The target is a phage tail assembly protein from unclassified Richelia, possibly a single domain of it.

Target sequence: MITEFNFILPKGLVDVEGKIHQQGVMRLTTAKDELYVYSYHDIPPNPAYKVFTMLSRVIVRLGELTILTPELLENLFIHDLAYLREFYNRINQQGSTDIPVQCPQCGTNFKQELVLSGES

Starting nanobody, with residues numbered sequentially along each chain: EVKLVESGGGLVQPGGSLRLSCAASGSSSIFDLVGWYRQTPGKQRDLVADITAGGSTFYGDSVKGRFTISRDNTKNTVYLQMNSLKPEDTAVYYCYGKLIYGGDYWGQGTQVTVSS

Predicted complex (target, then binder):
């Protein structure tokens, strides 16, 4: 069973020394991760910040940056953040878009495969 | 409580080899990532190598081809085989581990000195 997935950021996270980190590993999210992120106390409270909290837990490696905090991930370029959100959804929804809704070619409510996690 | 214990450091001549070990104790929890950082006085800790629970490895540029990281899940131990050692490899080597649900842990460090 594959629980870890490699990724390459389009732009890369630039650290305080100017080094660019692009290659990383993300693991599958568990119910325990969801409970943690739901219970996490942001300062200030910000529902949008929960995505950073979750990513900081499930990104196992990003370049040479082993200790990943939500604050460090604030430095992601927007393109990379969007990439990671989509990557997160795809690996955790492996098989979630397996429901090819009844699409008889007319009304086509197919593919609500978009992100549904992190609704906090 | 979870503890990381390093061993295997010491003094070695240039071109020599050492094998560092990092044993985890005090928990049956799985580490998402375990690895080695090194630090020289006055500098930040540099990543040397790490390995994920899934076996994905990463090496710092200065050690690629000379160092090999491995883990033995039956002994809950991570190894760093260091070959072709150079004086520039002299540092304190720290074991680092990230538990899947338990946070980050550092060992106490072990000195590696490469000197003739």
């Amino acid at each position: 069973m594959i629980t870890e997935f490699n990724f390459i950021l389009p732009k890369g996270l630039v650290d305080v020394e100017g080094k660019i980190h692009q290659q990383g590993v993300m693991r599958l999210t568990t119910a325990k991760d969801e409970l943690y992120v739901y219970s996490y106390h942001d300062i200030p409270p910000n529902p949008a910040y929960k995505v950073f909290t979750m990513l900081s837990r499930v990104i196992v490696r990003l370049g040479e940056l082993t200790i990943l905090t939500p604050e460090l991930l604030e430095n992601l370029f927007i393109h990379d953040l969007a990439y990671l959100r989509e990557f997160y959804n795809r690996i955790n929804q492996q098989g979630s878009t397996d429901i090819p809704v009844q699409c008889p070619q007319c009304g086509t409510n197919f593919k609500q495969e978009l992100v549904l996690s992190g609704e906090s | 409580e979870v503890k990381l214990v390093e061993s295997g450091g010491g003094l070695v001549q240039p071109g020599g080899s050492l094998r560092l070990s990092c044993a985890a104790s005090g928990s049956s929890s799985i580490f998402d990532l375990v690895g080695w950082y090194r630090q020289t006085p006055g500098k930040q800790r540099d990543l040397v190598a790490d390995i994920t629970a899934g076996g994905s490895t990463f090496y710092g540029d200065s050690v690629k081809g000379r160092f090999t990281i491995s883990r033995d899940n039956t002994k809950n131990t991570v190894y760093l085989q260091m070959n072709s050692l150079k004086p520039e490899d002299t540092a304190v080597y720290y074991c680092y581990g990230k538990l899947i649900y338990g946070g980050d842990y550092w060992g106490q460090g072990t000195q590696v000195t490469v000197s003739s």

Nothing here was measured in a lab: every structure is a computed prediction, and so is every verdict on a mutation.

The first design makes the mutation L33F in the nanobody's CDR1, and it ranks far worse than the starting sequence. The leucine rests against the target's V60, whereas with phenylalanine the complex can no longer be modelled reliably. A rigid aromatic ring may be too much for the space the leucine occupies.

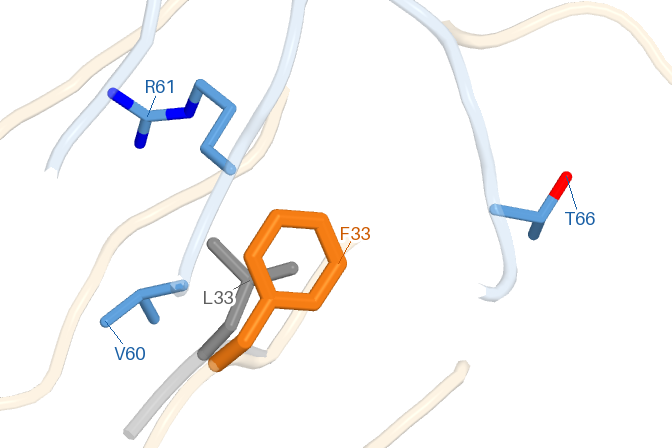
L33F beside the target's V60, R61 and T66, with the old side chain in gray, the new one in orange and target residues in blue. These views use one predicted model apiece and draw its polar contacts as dashes; the discussion ignores those that don't recur across predictions.

D104R, in CDR3, is predicted to strengthen binding. The aspartate only grazes the target's I67, while the arginine lies against it and hydrogen bonds to the backbone of the target's L68. Its greater reach along this loop seems to outweigh the loss of a hydrogen bond from the binder's K98 to the backbone of the target's I59. This design becomes the parent sequence, on which further mutations are made.

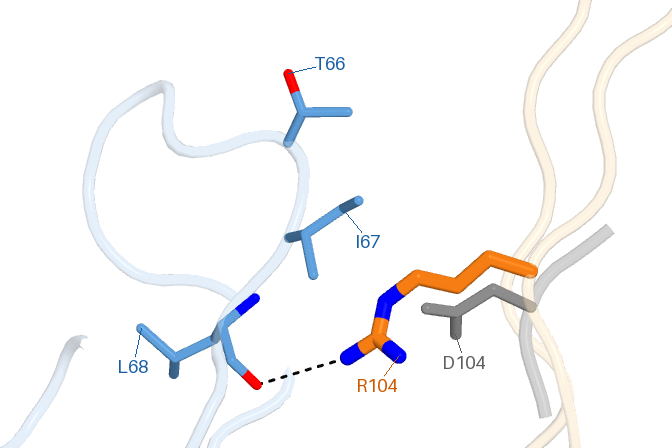
D104R with the target's T66, I67 and L68.

With T52F in CDR2, the design ranks far below the parent sequence. Threonine does two jobs here: its hydroxyl hydrogen bonds to the target's E4, and the side chain also sits against the target's V60. Phenylalanine has no hydroxyl and needs much more room, either of which could explain why no dependable binding mode emerges.

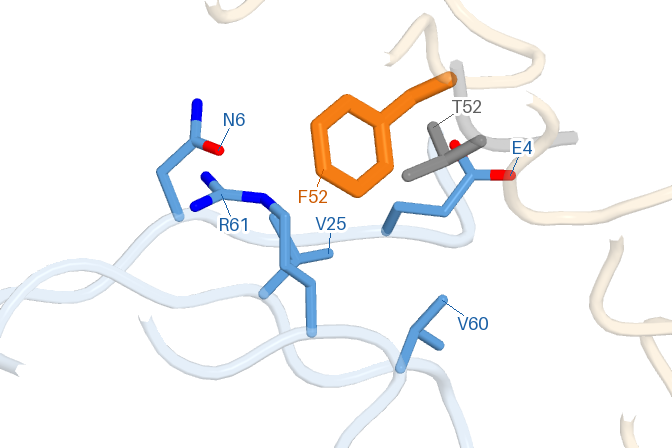
T52F among the target's E4, N6, V25, V60 and R61.

Back in CDR1, D32Y is predicted to weaken binding sharply. The aspartate forms a salt bridge with the target's R27 and touches its V60. Tyrosine gives up the negative charge and adds a large ring, and the nanobody's placement becomes uncertain. The charge pair is plausibly one of the things holding it in position.

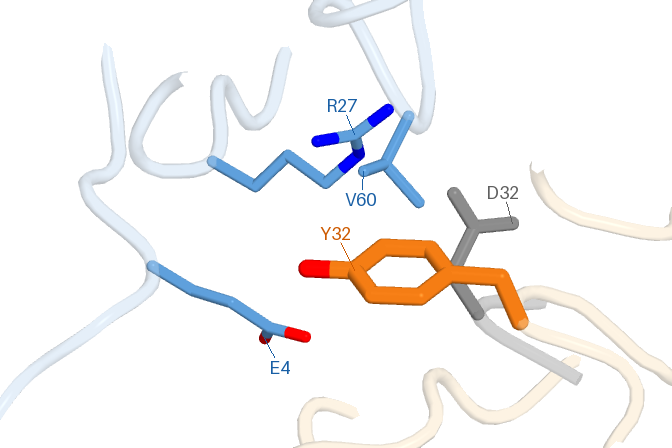
D32Y near the target's E4, R27 and V60.

Two CDR3 mutations together, Y96R and R104F, leave the ranking about where it was. Arginine at 96 keeps what tyrosine had, both the contact with the target's T66 and a hydrogen bond to its backbone. Phenylalanine at 104 loses the arginine's hold on the target's I67 and L68 and only skims T66. Elsewhere, the binder's T52 gains contact with the target's V25, while the binder's W106 leaves T66. The two mutations may each be harmless or may offset each other, and neither is kept.

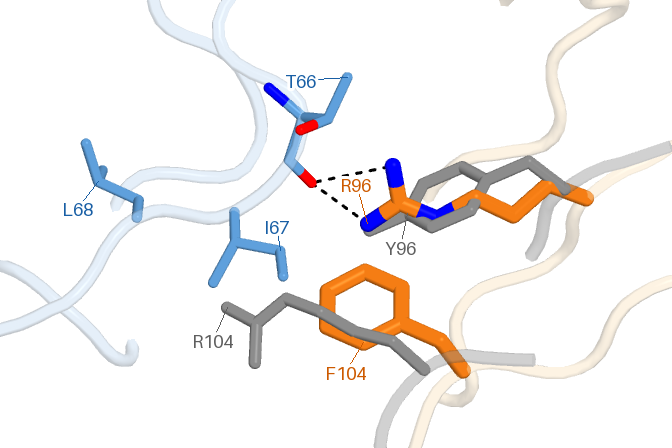
Y96R and R104F along the target's T66, I67 and L68.

D32E lengthens the CDR1 acid by one carbon and ranks better. Glutamate makes the same salt bridge to the target's R27 and the same contact with its V60, so the visible gains lie elsewhere. The binder's Y37 and S56 now hydrogen bond to the target's T66 and N6 respectively, and the binder's T52 meets the target's V25. Perhaps the longer side chain lets the nanobody settle more comfortably without breaking the salt bridge. D32E joins D104R in the parent sequence.

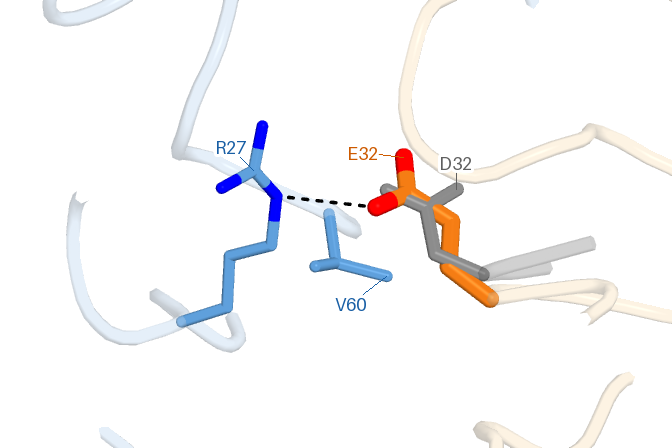
D32E facing the target's R27 and V60.

The CDR2 mutation A53V ranks worse. Alanine hydrogen bonds to the target's E4 through its backbone, but valine is left only brushing that residue, and the binder's F58 loses contact with the target's G63. Side chains can matter even when the bond comes from the backbone: valine branches close to the main chain and may nudge the loop out of position.

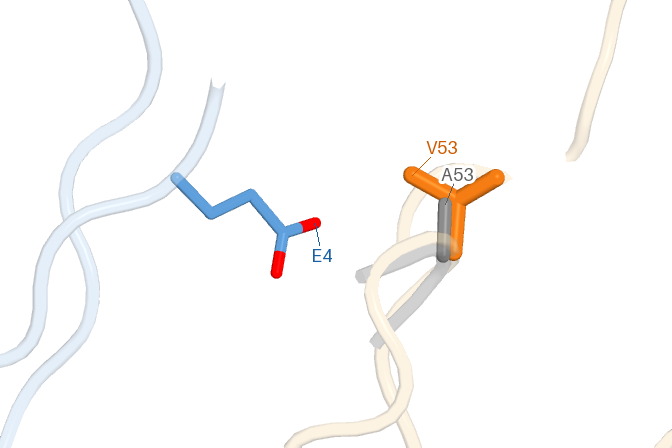
A53V next to the target's E4.

Pairing T52Y with S56E, both in CDR2, greatly weakens predicted binding. In the parent sequence, T52 hydrogen bonds to the target's E4 and touches its V25, while S56 hydrogen bonds to the target's N6 and R61. The variant has no trustworthy docked structure. Glutamate might look like a good partner for R61, but both replacements are larger and could disturb this close polar network. The blame cannot be divided, although a ring at 52 has already fared badly alone.

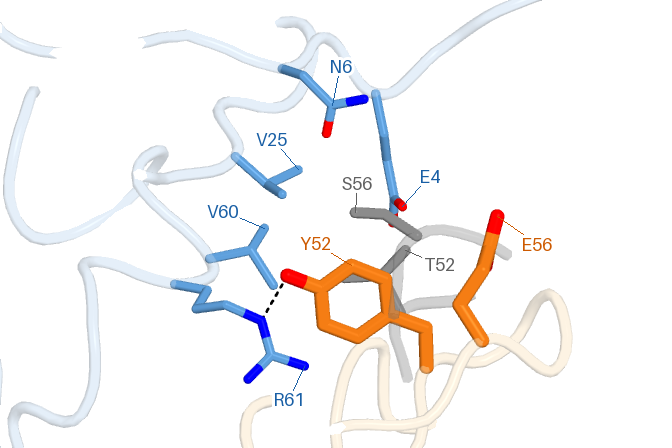
T52Y and S56E with the target's E4, N6, V25, V60 and R61.

A design carrying T52N in CDR2 and Y101F in CDR3 ranks far worse, and its position on the target is unresolved. Asparagine can still hydrogen bond, but it lacks the shape and methyl group with which threonine fits by the target's E4 and V25. Phenylalanine keeps the ring that lay against the target's K32 but drops the hydroxyl that bonded to the target's T30. Both mutations look conservative, and either or both could be responsible.

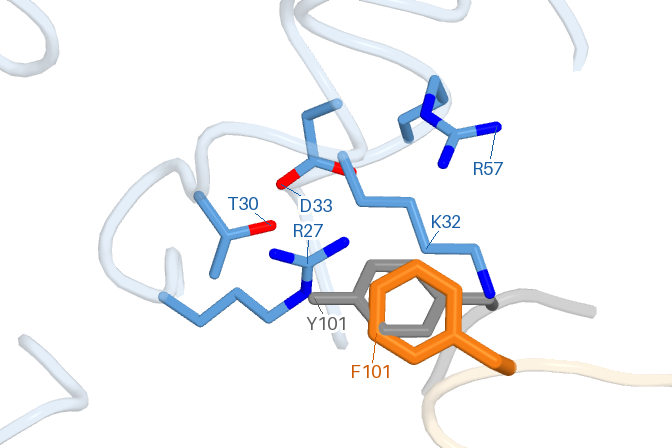
Y101F, with the variant laid onto the earlier design's pose, near the target's R27, T30, K32, D33 and R57.

D50S, in CDR2, makes no clear difference to the ranking. The aspartate's salt bridge with the target's R61 disappears, and serine hardly reaches that arginine, but the binder's L33 now leans against it. The new contact may compensate, or the salt bridge may have been worth little, since charged groups pay a price for leaving water. The parent sequence is unchanged.

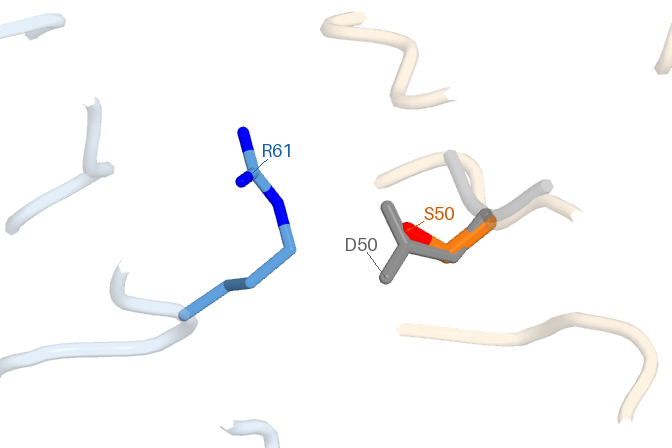
D50S beside the target's R61.

Combining E32D in CDR1 with R104P in CDR3 brings a large drop in rank. Locally little changes: aspartate still pairs with the target's R27 and touches its V60, and proline touches the target's I67 as arginine did. However, the contacts that arrived with D32E, from the binder's Y37, T52 and S56, all vanish. Undoing that mutation probably accounts for some of the drop, and proline may add to it by constraining the CDR3 backbone.

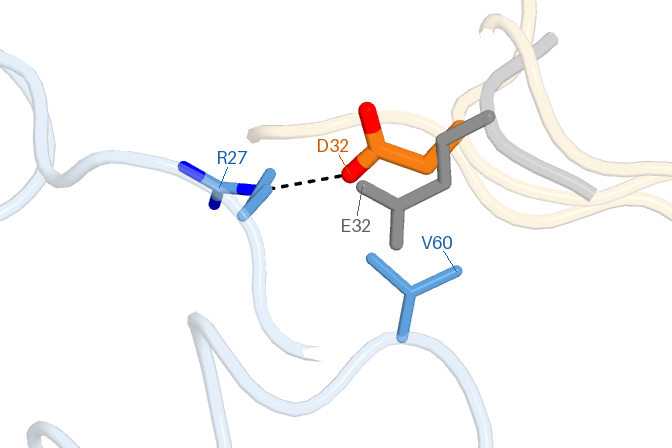
E32D with the target's R27 and V60.

K98M, in CDR3, is predicted to weaken binding severely. The lysine hydrogen bonds to the backbone of the target's V60. Methionine is similarly long and flexible but has no charged amino group to offer a backbone carbonyl, and the modelled complex loses its definition. This suggests that the lysine's tip is what counts.

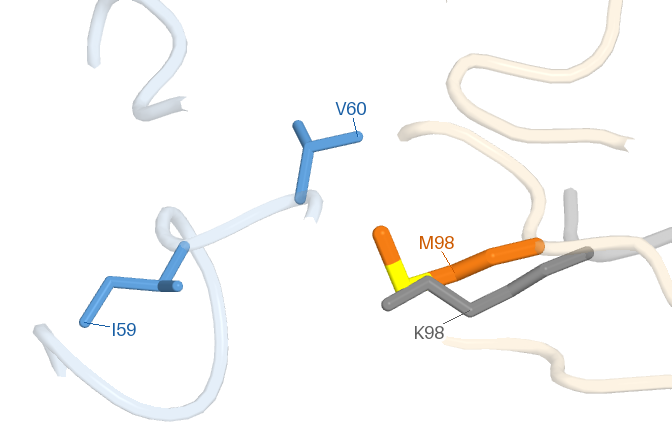
K98M against the target's I59 and V60.

L33N in CDR1 together with G55D in CDR2 ranks much worse. Where leucine sat against the target's V60, the polar asparagine makes only glancing contact with V60, R61 and T66. Glycine 55 was just within reach of the target's E4, and aspartate finds no lasting partner. The binder's K98 gains a hydrogen bond to the backbone of the target's T66, but its T52 and S56 let go of the target's V25 and N6. Lost hydrophobic contact, a less flexible loop or an acid too near E4 could each contribute.

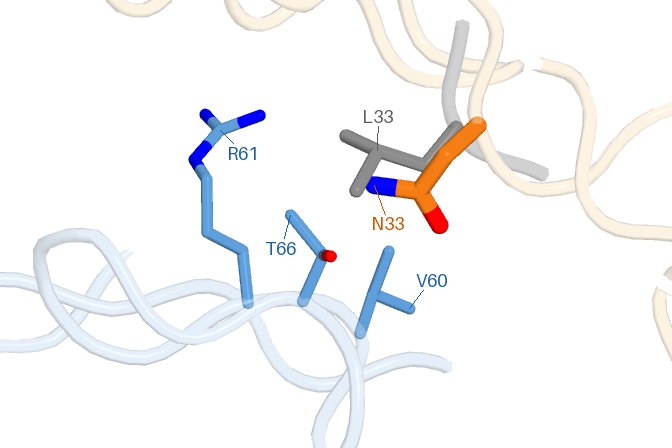
L33N near the target's V60, R61 and T66.

D50S returns, this time with I100K in CDR3, and the design ranks better. Serine now hydrogen bonds to the target's R61 in place of the aspartate's salt bridge. Lysine lies along the target's R27 as isoleucine did, even though this brings two positive charges close together. Around them, the binder's L33 moves from the target's V60 to R61. The binder's Y37 trades its hydrogen bond with the target's T66 for one to the backbone of the target's E64, while resting against T66, and the binder's F58 loses contact with E64.

Since D50S alone changed little, the gain probably comes from I100K or from the pairing. The lysine's own contacts do not explain it, though the binder's E32, also beside R27, may soften the repulsion. Both mutations enter the parent sequence.

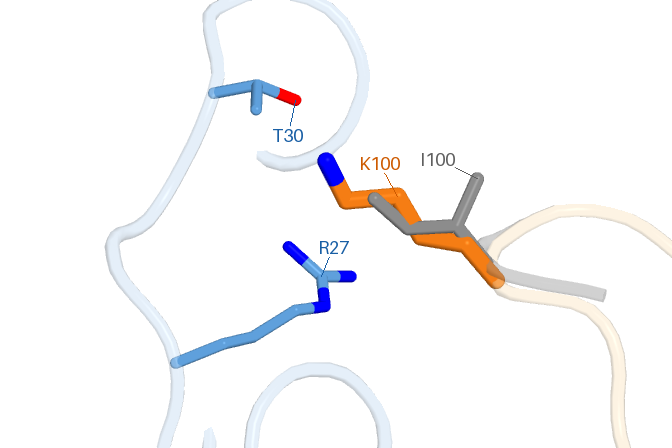
I100K alongside the target's R27 and T30.

In CDR1, L33M ranks worse. Leucine was lying against the target's R61, while methionine makes only faint contact with the target's V60. The hydrogen bonds from the binder's S50 and S56 to R61 go too. Leucine's branched shape may help hold that arginine where the serines can reach it, something hydrophobicity alone would not ensure.

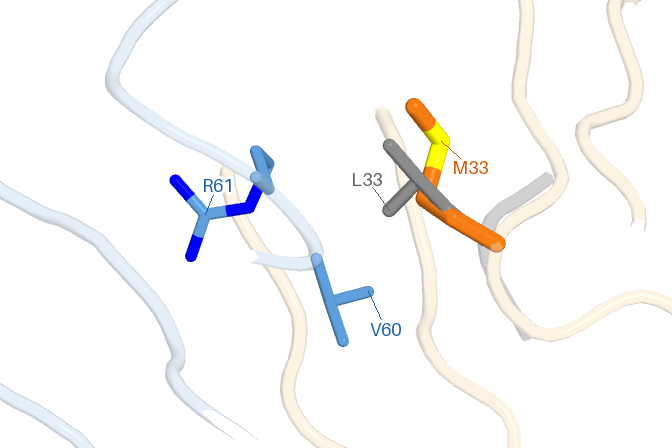
L33M with the target's V60 and R61.

The ranking holds roughly steady with R104Y in CDR3. In the current parent sequence, the arginine touches the target's I67 and hydrogen bonds to the backbone of its T66. Tyrosine gives up the bond but lies against both residues. Positive charge therefore seems dispensable here, and the earlier gain may have come from covering the loop or removing the aspartate. Arginine is retained.

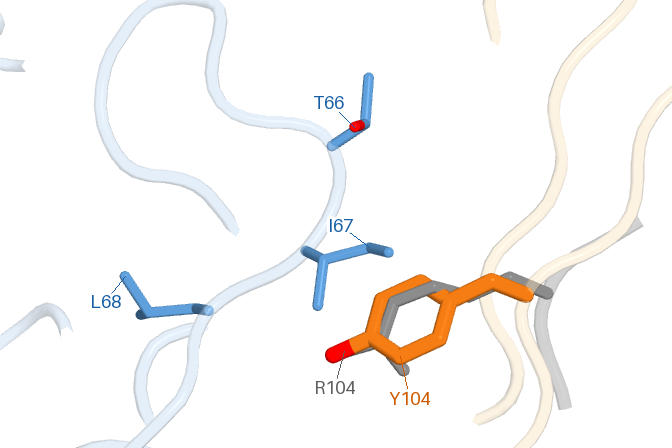
R104Y along the target's T66, I67 and L68.

S50R, in CDR2, lowers predicted binding steeply. Serine's hydrogen bond to the target's R61 is replaced by a long, positive side chain, and no convincing complex forms in the prediction. Both aspartate and serine are tolerated here, so crowding, repulsion from R61 or both are likely causes.

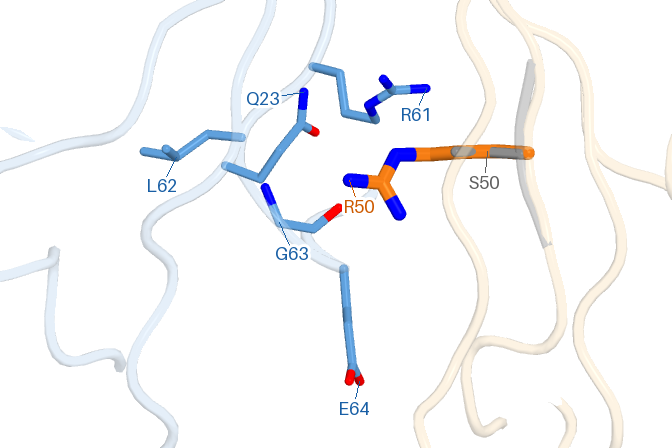
S50R, with the variant laid onto the earlier design's pose, near the target's Q23, R61, L62, G63 and E64.

Reversing a CDR3 charge with K100E makes the design rank far worse. Glutamate keeps lysine's contact with the target's R27 and even turns the like-charge encounter into a salt bridge. But the binder's S50 loses its hydrogen bond to the target's R61, the binder's Y37 swaps its hold on the target's E64 backbone and its packing against T66 for a hydrogen bond to T66, and the binder's L33 picks up the target's V60 and T66. Much of the rearrangement that came with D50S and I100K is thus reversed. A second acid may compete with the binder's E32 for R27, but the contacts do not fully account for so large a drop.

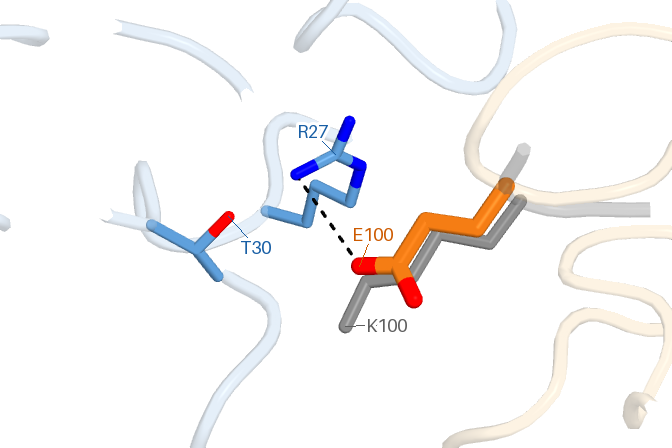
K100E alongside the target's R27 and T30.

The best design overall carries D32E, D50S, I100K and D104R. It ranks far better than the starting nanobody, and its interface is predicted with confidence.

Final sequence: EVKLVESGGGLVQPGGSLRLSCAASGSSSIFELVGWYRQTPGKQRDLVASITAGGSTFYGDSVKGRFTISRDNTKNTVYLQMNSLKPEDTAVYYCYGKLKYGGRYWGQGTQVTVSS

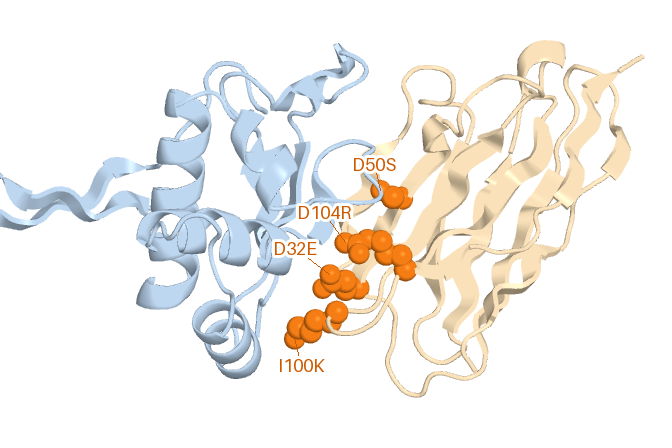
The whole final complex, with the target in pale blue, the binder in pale orange and side chains that differ from the start as orange spheres.

Against this target, the predictions favor an acid at binder position 32 to pair with the target's R27, with glutamate ahead of aspartate, and a lysine at 98 to hydrogen bond to the target's backbone at I59 and V60. Beside the target's V60 and R61, they favor leucine at 33 over both phenylalanine and methionine.

In CDR2, they favor compact residues: serine or aspartate at 50 facing the target's R61, and threonine at 52 and alanine at 53 near its E4. The binder's S56, bonded to the target's N6 and R61, and its Y101, bonded to the target's T30, also look worth keeping, though neither was changed alone. The target's loop from E64 to I67 is covered by the binder's Y37, L47, Y96, R104 and W106, and position 104 does about equally well with arginine or tyrosine.

The predictions argue against aromatic rings at binder positions 32, 33 and 52, valine at 53, arginine at 50 and methionine at 98. They also warn against choosing residues by charge pairing alone: at position 100, beside the target's R27, lysine belongs to the best design, while glutamate forms a salt bridge and ranks far worse.